Biochemist: Which surface of ribonuclease P protein component 2, from Archaeoglobales, does this nanobody cover?

The target is: MKRLPPSLRHRKRYIAFRIIGLRTSDRTSDQSENIKKVAHKLMENLISLFGEVGLTNSSVWIEYMENEYGIIRCSNESLDKVMIAFSLISEIDGVKVLPITLGVSGTIKRCKMKYLKGGVESANATDGL

The starting nanobody is: EVQLQASGGGLVQAGGSLRLSCAASRSLSDMLLFGWYRQAPGKQRELVASIMEDDSTYYPDSVKGRFAISRDNAENTVYLQMNSLKPEDTAVYYCNTIDYRFKHFWGQGTQVTVSS

In silico complex, binder last:
């Protein structure tokens, strides 16, 4: 069976994502609960789709979540499995959601710049409406 | 920073039963998942049971129907009931937990030896 070379398989990959429909608020406790809910659904899908491979070899880490957005770190070897498991999240707390992969990068800095704040800059508020 | 303490290993005859315990230093509700792994000499570590915070479980085919994972949130303890033990089940058994950011924490192993 042919796979990526070893030097490419262990390289870190960062998946920027958005989950449309995820309930959010300004309160920190609601953001922490959303991390738990997303982690649960992602792990559930990894196990149901890939069994012990999903548990043992995922190398997954949730780096960051804010509101509907976040970043998942994984190994290059597990990238396809993680993206499939993420894409299959269809509901959280009984409410339908739409998971969207915004992009993938090799560093967290580039991931944030390109997909979470790239191309969108804050407009200065003006007194003129 | 979860500490796990596995116990309950020992020597048992084939066909016998053994119950492993894993005590956690923090509330089990703080964790996404608990698992039991085993490693026999010369083999890779393998998962033998897991339980998520909603009590859903997973077992590989090699132990399904013979092993049962459970937890007691009041005692902060996870158990592995091992029935119909075979010599092939001889290994060092490890408990593990995974937090909501998928960080792994490992306990020290407990030896299980199954004689014929």
């Amino acid at each position: 069976m042919k796979r990526l070379p070893p030097s490419l398989r262990h390289r870190k990959r960062y998946i920027a994502f958005r989950i449309i429909g995820l309930r959010t608020s300004d309160r920190t406790s609601d953001q922490s609960e959303n991390i738990k809910k997303v982690a649960h659904k992602l792990m559930e899908n990894l196990i149901s789709l890939f069994g012990e491979v999903g548990l043992t070899n995922s190398s997954v880490w949730i780096e960051y979540m804010e509101n509907e957005y976040g970043i998942i770190r994984c190994s290059n070897e597990s990238l396809d499995k993680v993206m499939i498991a993420f894409s299959l999240i269809s509901e959280i707390d009984g409410v339908k959601v739409l998971p969207i992969t915004l992009g993938v990068s090799g560093t967290i800095k580039r991931c944030k710049m390109k997909y979470l704040k790239g191309g969108v800059e804050s407009a200065n508020a003006t007194d003129g409406l | 920073e979860v500490q796990l303490q596995a116990s309950g290993g020992g020597l048992v005859q084939a066909g016998g039963s053994l119950r492993l315990s894993c005590a956690a230093s923090r509330s089990l509700s703080d964790m996404l998942l608990f698992g039991w792994y085993r490693q026999a000499p010369g083999k890779q570590r393998e998962l033998v049971a897991s339980i998520m915070e909603d009590d859903s479980t997973y077992y590989p085919d090699s132990v399904k129907g013979r092993f049962a994972i459970s937890r007691d949130n009041a005692e902060n303890t996870v158990y592995l009931q091992m029935n119909s033990l075979k010599p092939e089940d001889t290994a060092v058994y490890y408990c593990n937990t995974i937090d909501y950011r998928f960080k792994h924490f490992w306990g020290q192993g407990t030896q299980v030896t199954v004689s014929s």

Structural biologist: It covers a mostly helical face and the neighboring strand, where hydrophobic side chains lie among charged ones. All structures and outcomes here come from computation rather than experiment. Numbering is sequential along each chain, without an antibody scheme.

Biochemist: What does L32F do in CDR1?

Structural biologist: It is expected to hurt badly. The binder's L32 rests against target A39, H40 and M43, whereas the variant cannot be placed reliably. A rigid ring may fit poorly against this helix.

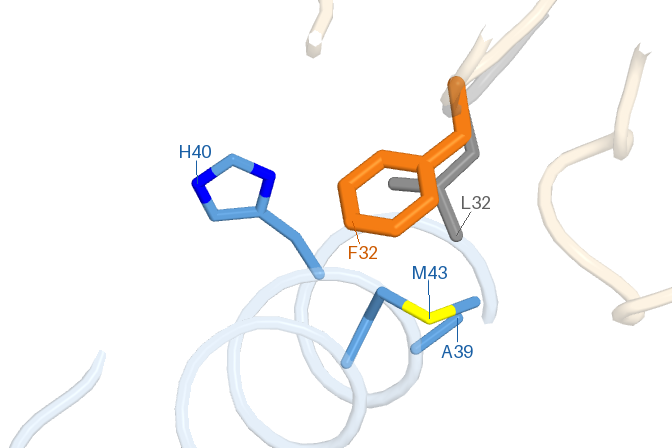
L32F is shown with the old side chain gray, the new one orange, and target A39, H40 and M43 blue. Throughout, dashed lines are the polar contacts of just the one model drawn; only those that persist from model to model count as bonds in the text.

Biochemist: How about D54L with F102V?

Structural biologist: The modelled interaction gets much weaker. Binder D54 hydrogen-bonds to target H40, while F102 in CDR3 covers target A39, L42, M43 and V60. No dependable arrangement emerges for the variant. Leucine cannot make a side-chain hydrogen bond and valine offers less surface, so either could be responsible.

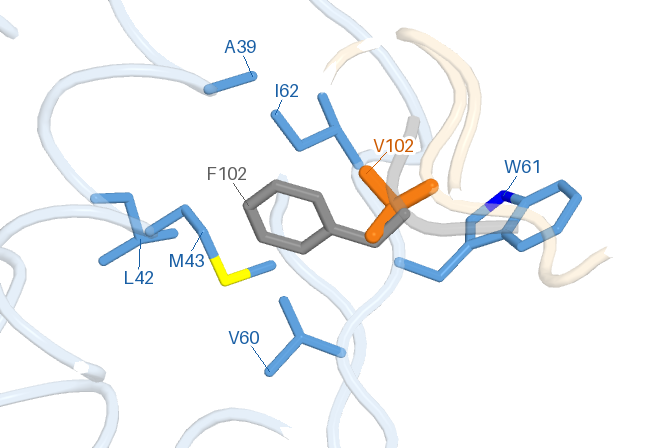
F102V is overlaid on the earlier pose beside target A39, L42, M43 and V60.

Biochemist: And Y100L with F102Y?

Structural biologist: That pair is computed to be highly unfavorable, and its placement is uncertain. The binder gives up the ring lying against target K36 and adds a hydroxyl where F102 meets hydrophobic residues. Burying that hydroxyl could be costly, but its effect isn't isolated.

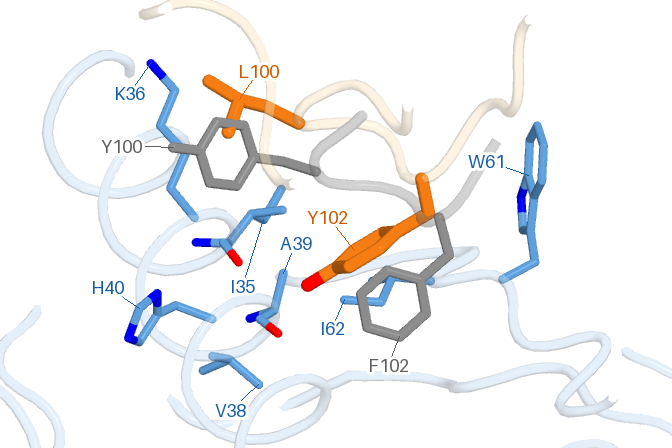
F102Y and Y100L are overlaid on the earlier pose near target K36, A39 and I62.

Biochemist: What happens with Y58V and R101A?

Structural biologist: They are predicted to be very damaging. Binder Y58 touches target I47 and G51, and R101 hydrogen-bonds to the backbone of target I62 and E63. The shorter replacements may not reach those partners, though there is no trustworthy structure to check.

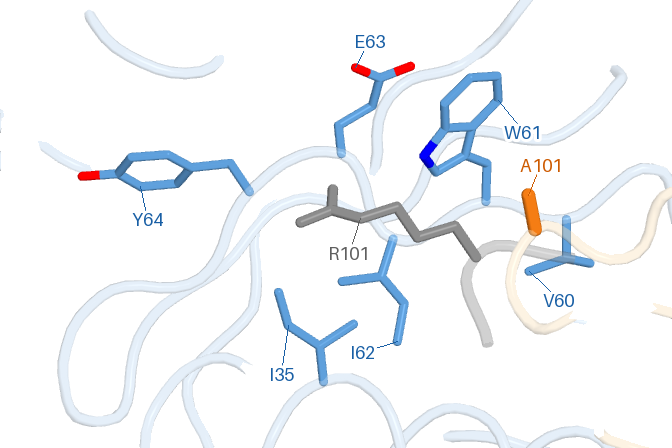
R101A appears beside target I62 and E63.

Biochemist: Suppose M52F accompanies F102Y?

Structural biologist: This is expected to hurt greatly. The binder's flexible M52 lies against target H40, M43 and E44, where a stiff phenyl ring might fit less well. The new contacts are unresolved, and the hydroxyl at binder position 102 is again a suspect.

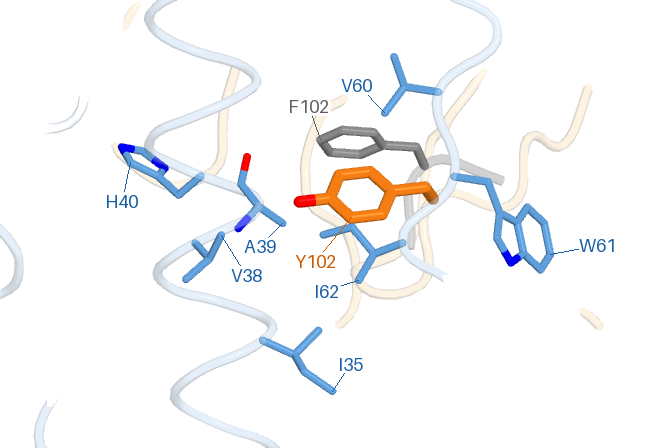
F102Y is superimposed on the earlier pose near target A39, V60 and I62.

Biochemist: What about Y100K and K103R?

Structural biologist: The modelled interaction gets far weaker, with no settled binding geometry. Originally, binder Y100 leans on target K36, and binder K103 only grazes target W61. Placing one lysine beside another could cause repulsion, although the arginine may also contribute.

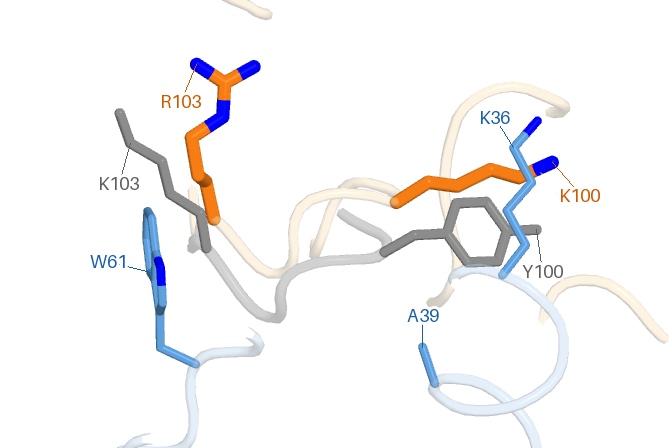
Y100K and K103R are overlaid on the earlier pose with target K36, A39 and W61.

Biochemist: How do R101V and F102M fare?

Structural biologist: They are computed to be strongly unfavorable. Binder V101 makes a backbone-to-backbone hydrogen bond with target I62, but the arginine's bond to target E63 is gone. Binder M102 keeps the phenylalanine's partners and adds target W61. These contacts don't readily explain so large a drop.

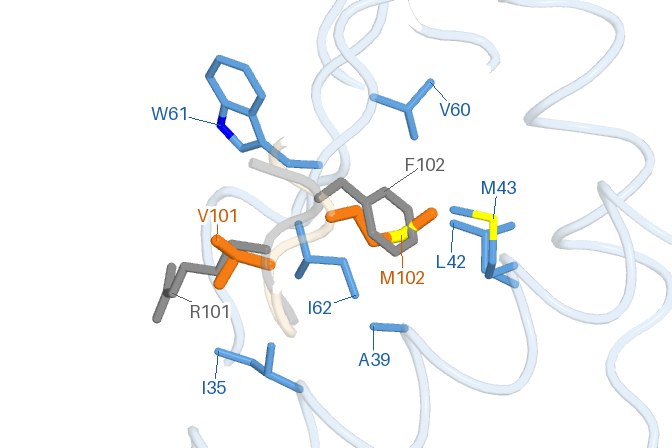
F102M and R101V are shown among target L42, M43, W61 and I62.

Biochemist: And Y100W plus R101G?

Structural biologist: That combination is predicted to be severely damaging. The binder's contacts with target K36, I62 and E63 give way to an uncertain placement. Tryptophan may be too bulky, or glycine may loosen the loop.

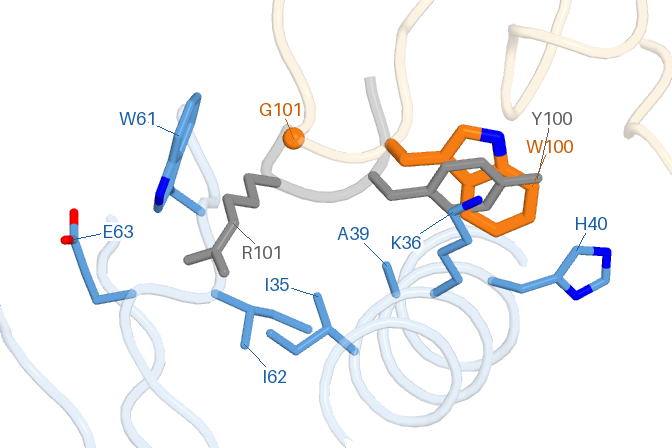
R101G and Y100W appear near target K36, I62 and E63.

Biochemist: What comes of Y58S with Y100P?

Structural biologist: They are expected to hurt substantially, and the model finds no convincing complex. The binder loses one ring against target I47 and G51 and another against K36. Proline might also distort CDR3.

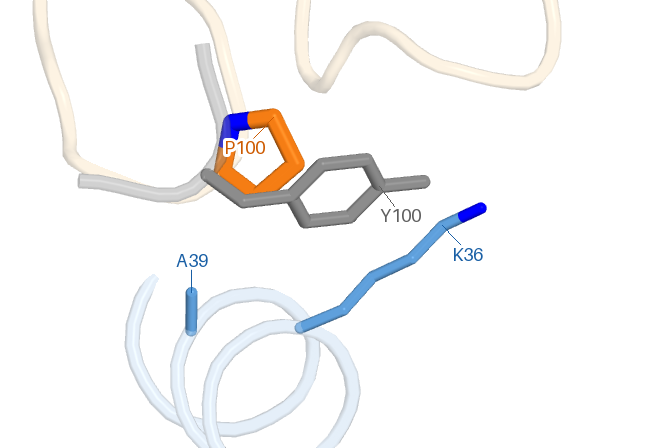
Y100P is drawn beside target K36 and A39.

Biochemist: How about I98V and Y100R?

Structural biologist: The pair is computed to be very unfavorable. Valine shortens the binder side chain touching target M43, and arginine puts a positive charge where tyrosine met target K36. Both are plausible costs, but the variant's contacts cannot be assigned.

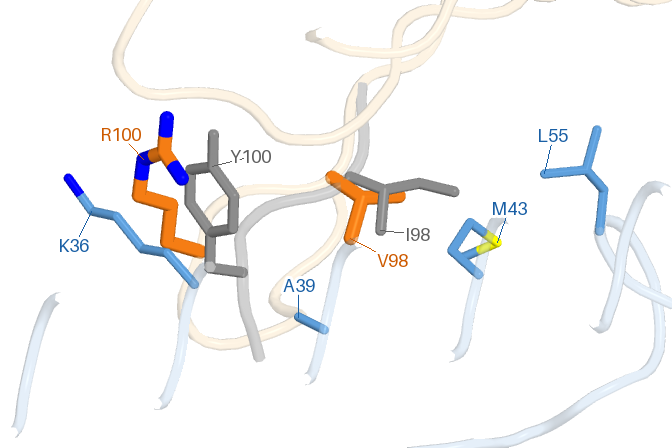
I98V and Y100R are superimposed on the earlier pose near target K36, M43 and L55.

Biochemist: And L32V together with Y58N?

Structural biologist: The modelled interaction gets much weaker, so the starting design is still the running best. Without a reliable structure, I can only infer that smaller side chains cover less of the target, around M43 for the valine and I47 for the asparagine.

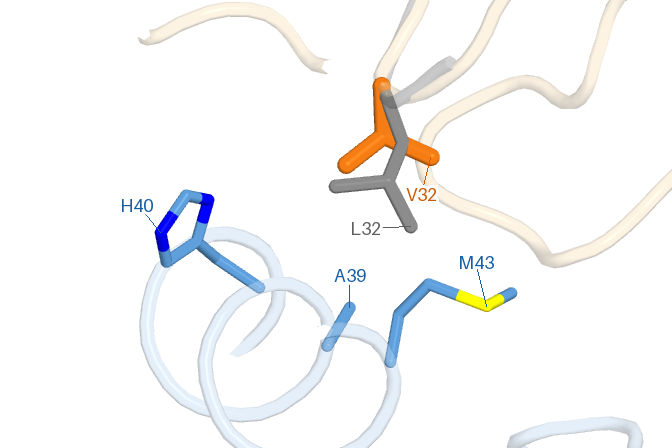
L32V is overlaid on the earlier pose against target A39, H40 and M43.

Biochemist: What do M52H and R101Y do?

Structural biologist: They are predicted to be advantageous, and both enter the running best. Binder H52 keeps the methionine's contact with target M43 but trades target H40 and E44 for a hydrogen bond to target E52, which binder S50 now bonds to as well. Binder Y101 lacks the arginine's bond to target E63, but nestles against target I35 and I62 and pairs its backbone with that of I62. Binder F102 also reaches I62, while binder L32 leaves target A39, and binder L33 and L47 leave target L55. Histidine plausibly suits the carboxylate, and an aromatic ring the isoleucines, but neither substitution can take the credit alone.

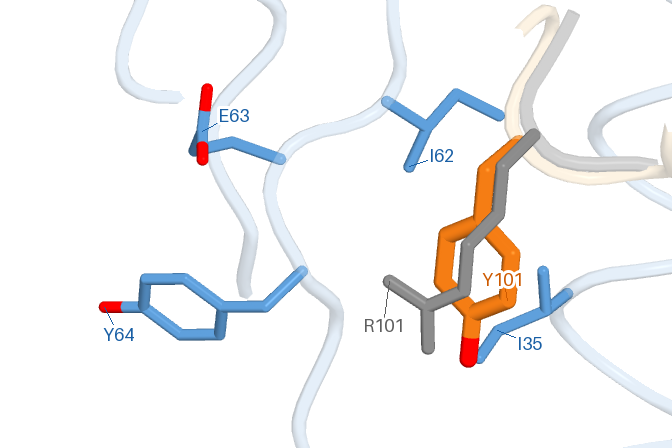
R101Y is shown with target I35, I62, E63 and Y64.

Biochemist: On that background, what about Y101W and F102H?

Structural biologist: They are expected to hurt severely, leaving the binder's position in doubt. Tryptophan may crowd the spot where Y101 meets target I35 and I62. Histidine may be too polar for F102's place against target L42, M43, L55 and V60.

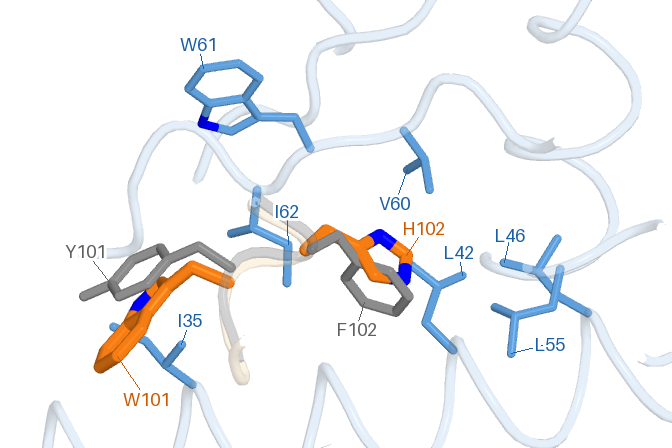
F102H and Y101W are overlaid on the earlier pose among target I35, L42, V60 and I62.

Biochemist: What does L32Y do?

Structural biologist: It is computed to be unfavorable and isn't kept. Tyrosine retains the leucine's contacts with target H40 and M43 and extends to I47 and L55. New hydrogen bonds also join binder Y37 to target T56 and binder Y101 to target S32. However, Y101 loses its backbone bond to target I62, binder H52 leaves target M43, and binder Y100 leaves target A39. The larger ring may shift the binder away from more useful contacts.

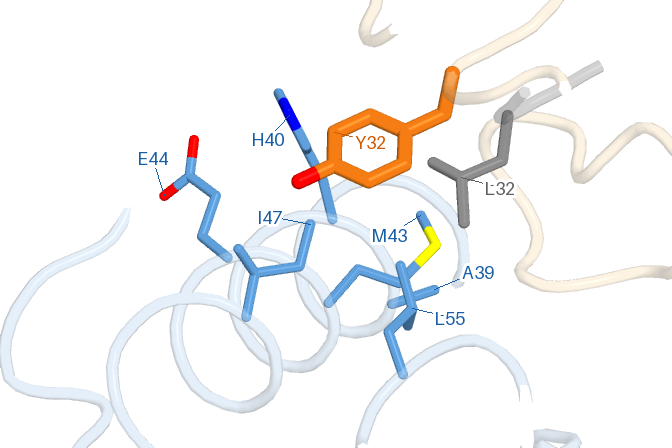
L32Y appears beside target H40, M43, I47 and L55.

Biochemist: And E53D in CDR2?

Structural biologist: The modelled interaction gets stronger, and the substitution is carried forward. Binder D53 keeps the glutamate's hydrogen bond to target H40 and now also sits against that residue. Binder D54 gains contact with H40 too, despite approaching the like-charged target E44. The shorter side chain probably lets the loop settle closer.

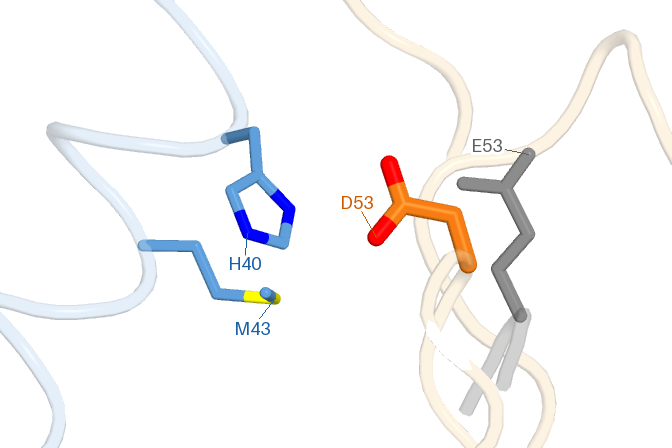
E53D is drawn with target H40 and M43.

Biochemist: Which design is best overall?

Structural biologist: The one carrying M52H, E53D and R101Y. Its interface is modelled with confidence, and its predicted interaction is far stronger than the starting design's.

Its sequence is: EVQLQASGGGLVQAGGSLRLSCAASRSLSDMLLFGWYRQAPGKQRELVASIHDDDSTYYPDSVKGRFAISRDNAENTVYLQMNSLKPEDTAVYYCNTIDYYFKHFWGQGTQVTVSS

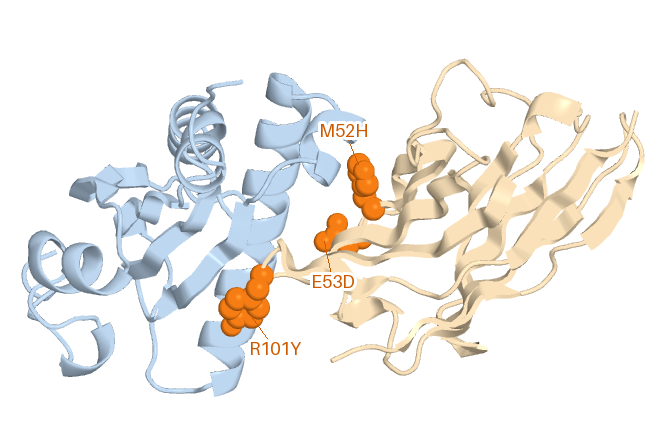
The final complex shows the target in pale blue and the binder in pale orange, with M52H, E53D and R101Y as orange spheres.

Biochemist: So what does this target want from a binder?

Structural biologist: The predictions favor an aromatic CDR3: F102 on the hydrophobic patch around target L42, M43 and V60, Y100 against target K36 and A39, and Y101 against target I35 and I62, with a backbone bond to the strand. In CDR2 they favor compact polar side chains, with S50 and H52 bonding to target E52 and D53 to target H40.

They favor keeping leucine at binder position 32, where phenylalanine and tyrosine are each unfavorable alone. They also argue against replacing binder Y100 or F102, though that evidence comes entirely from paired substitutions. Extra contacts are not expected to be enough when existing packing and backbone bonds are lost to make them.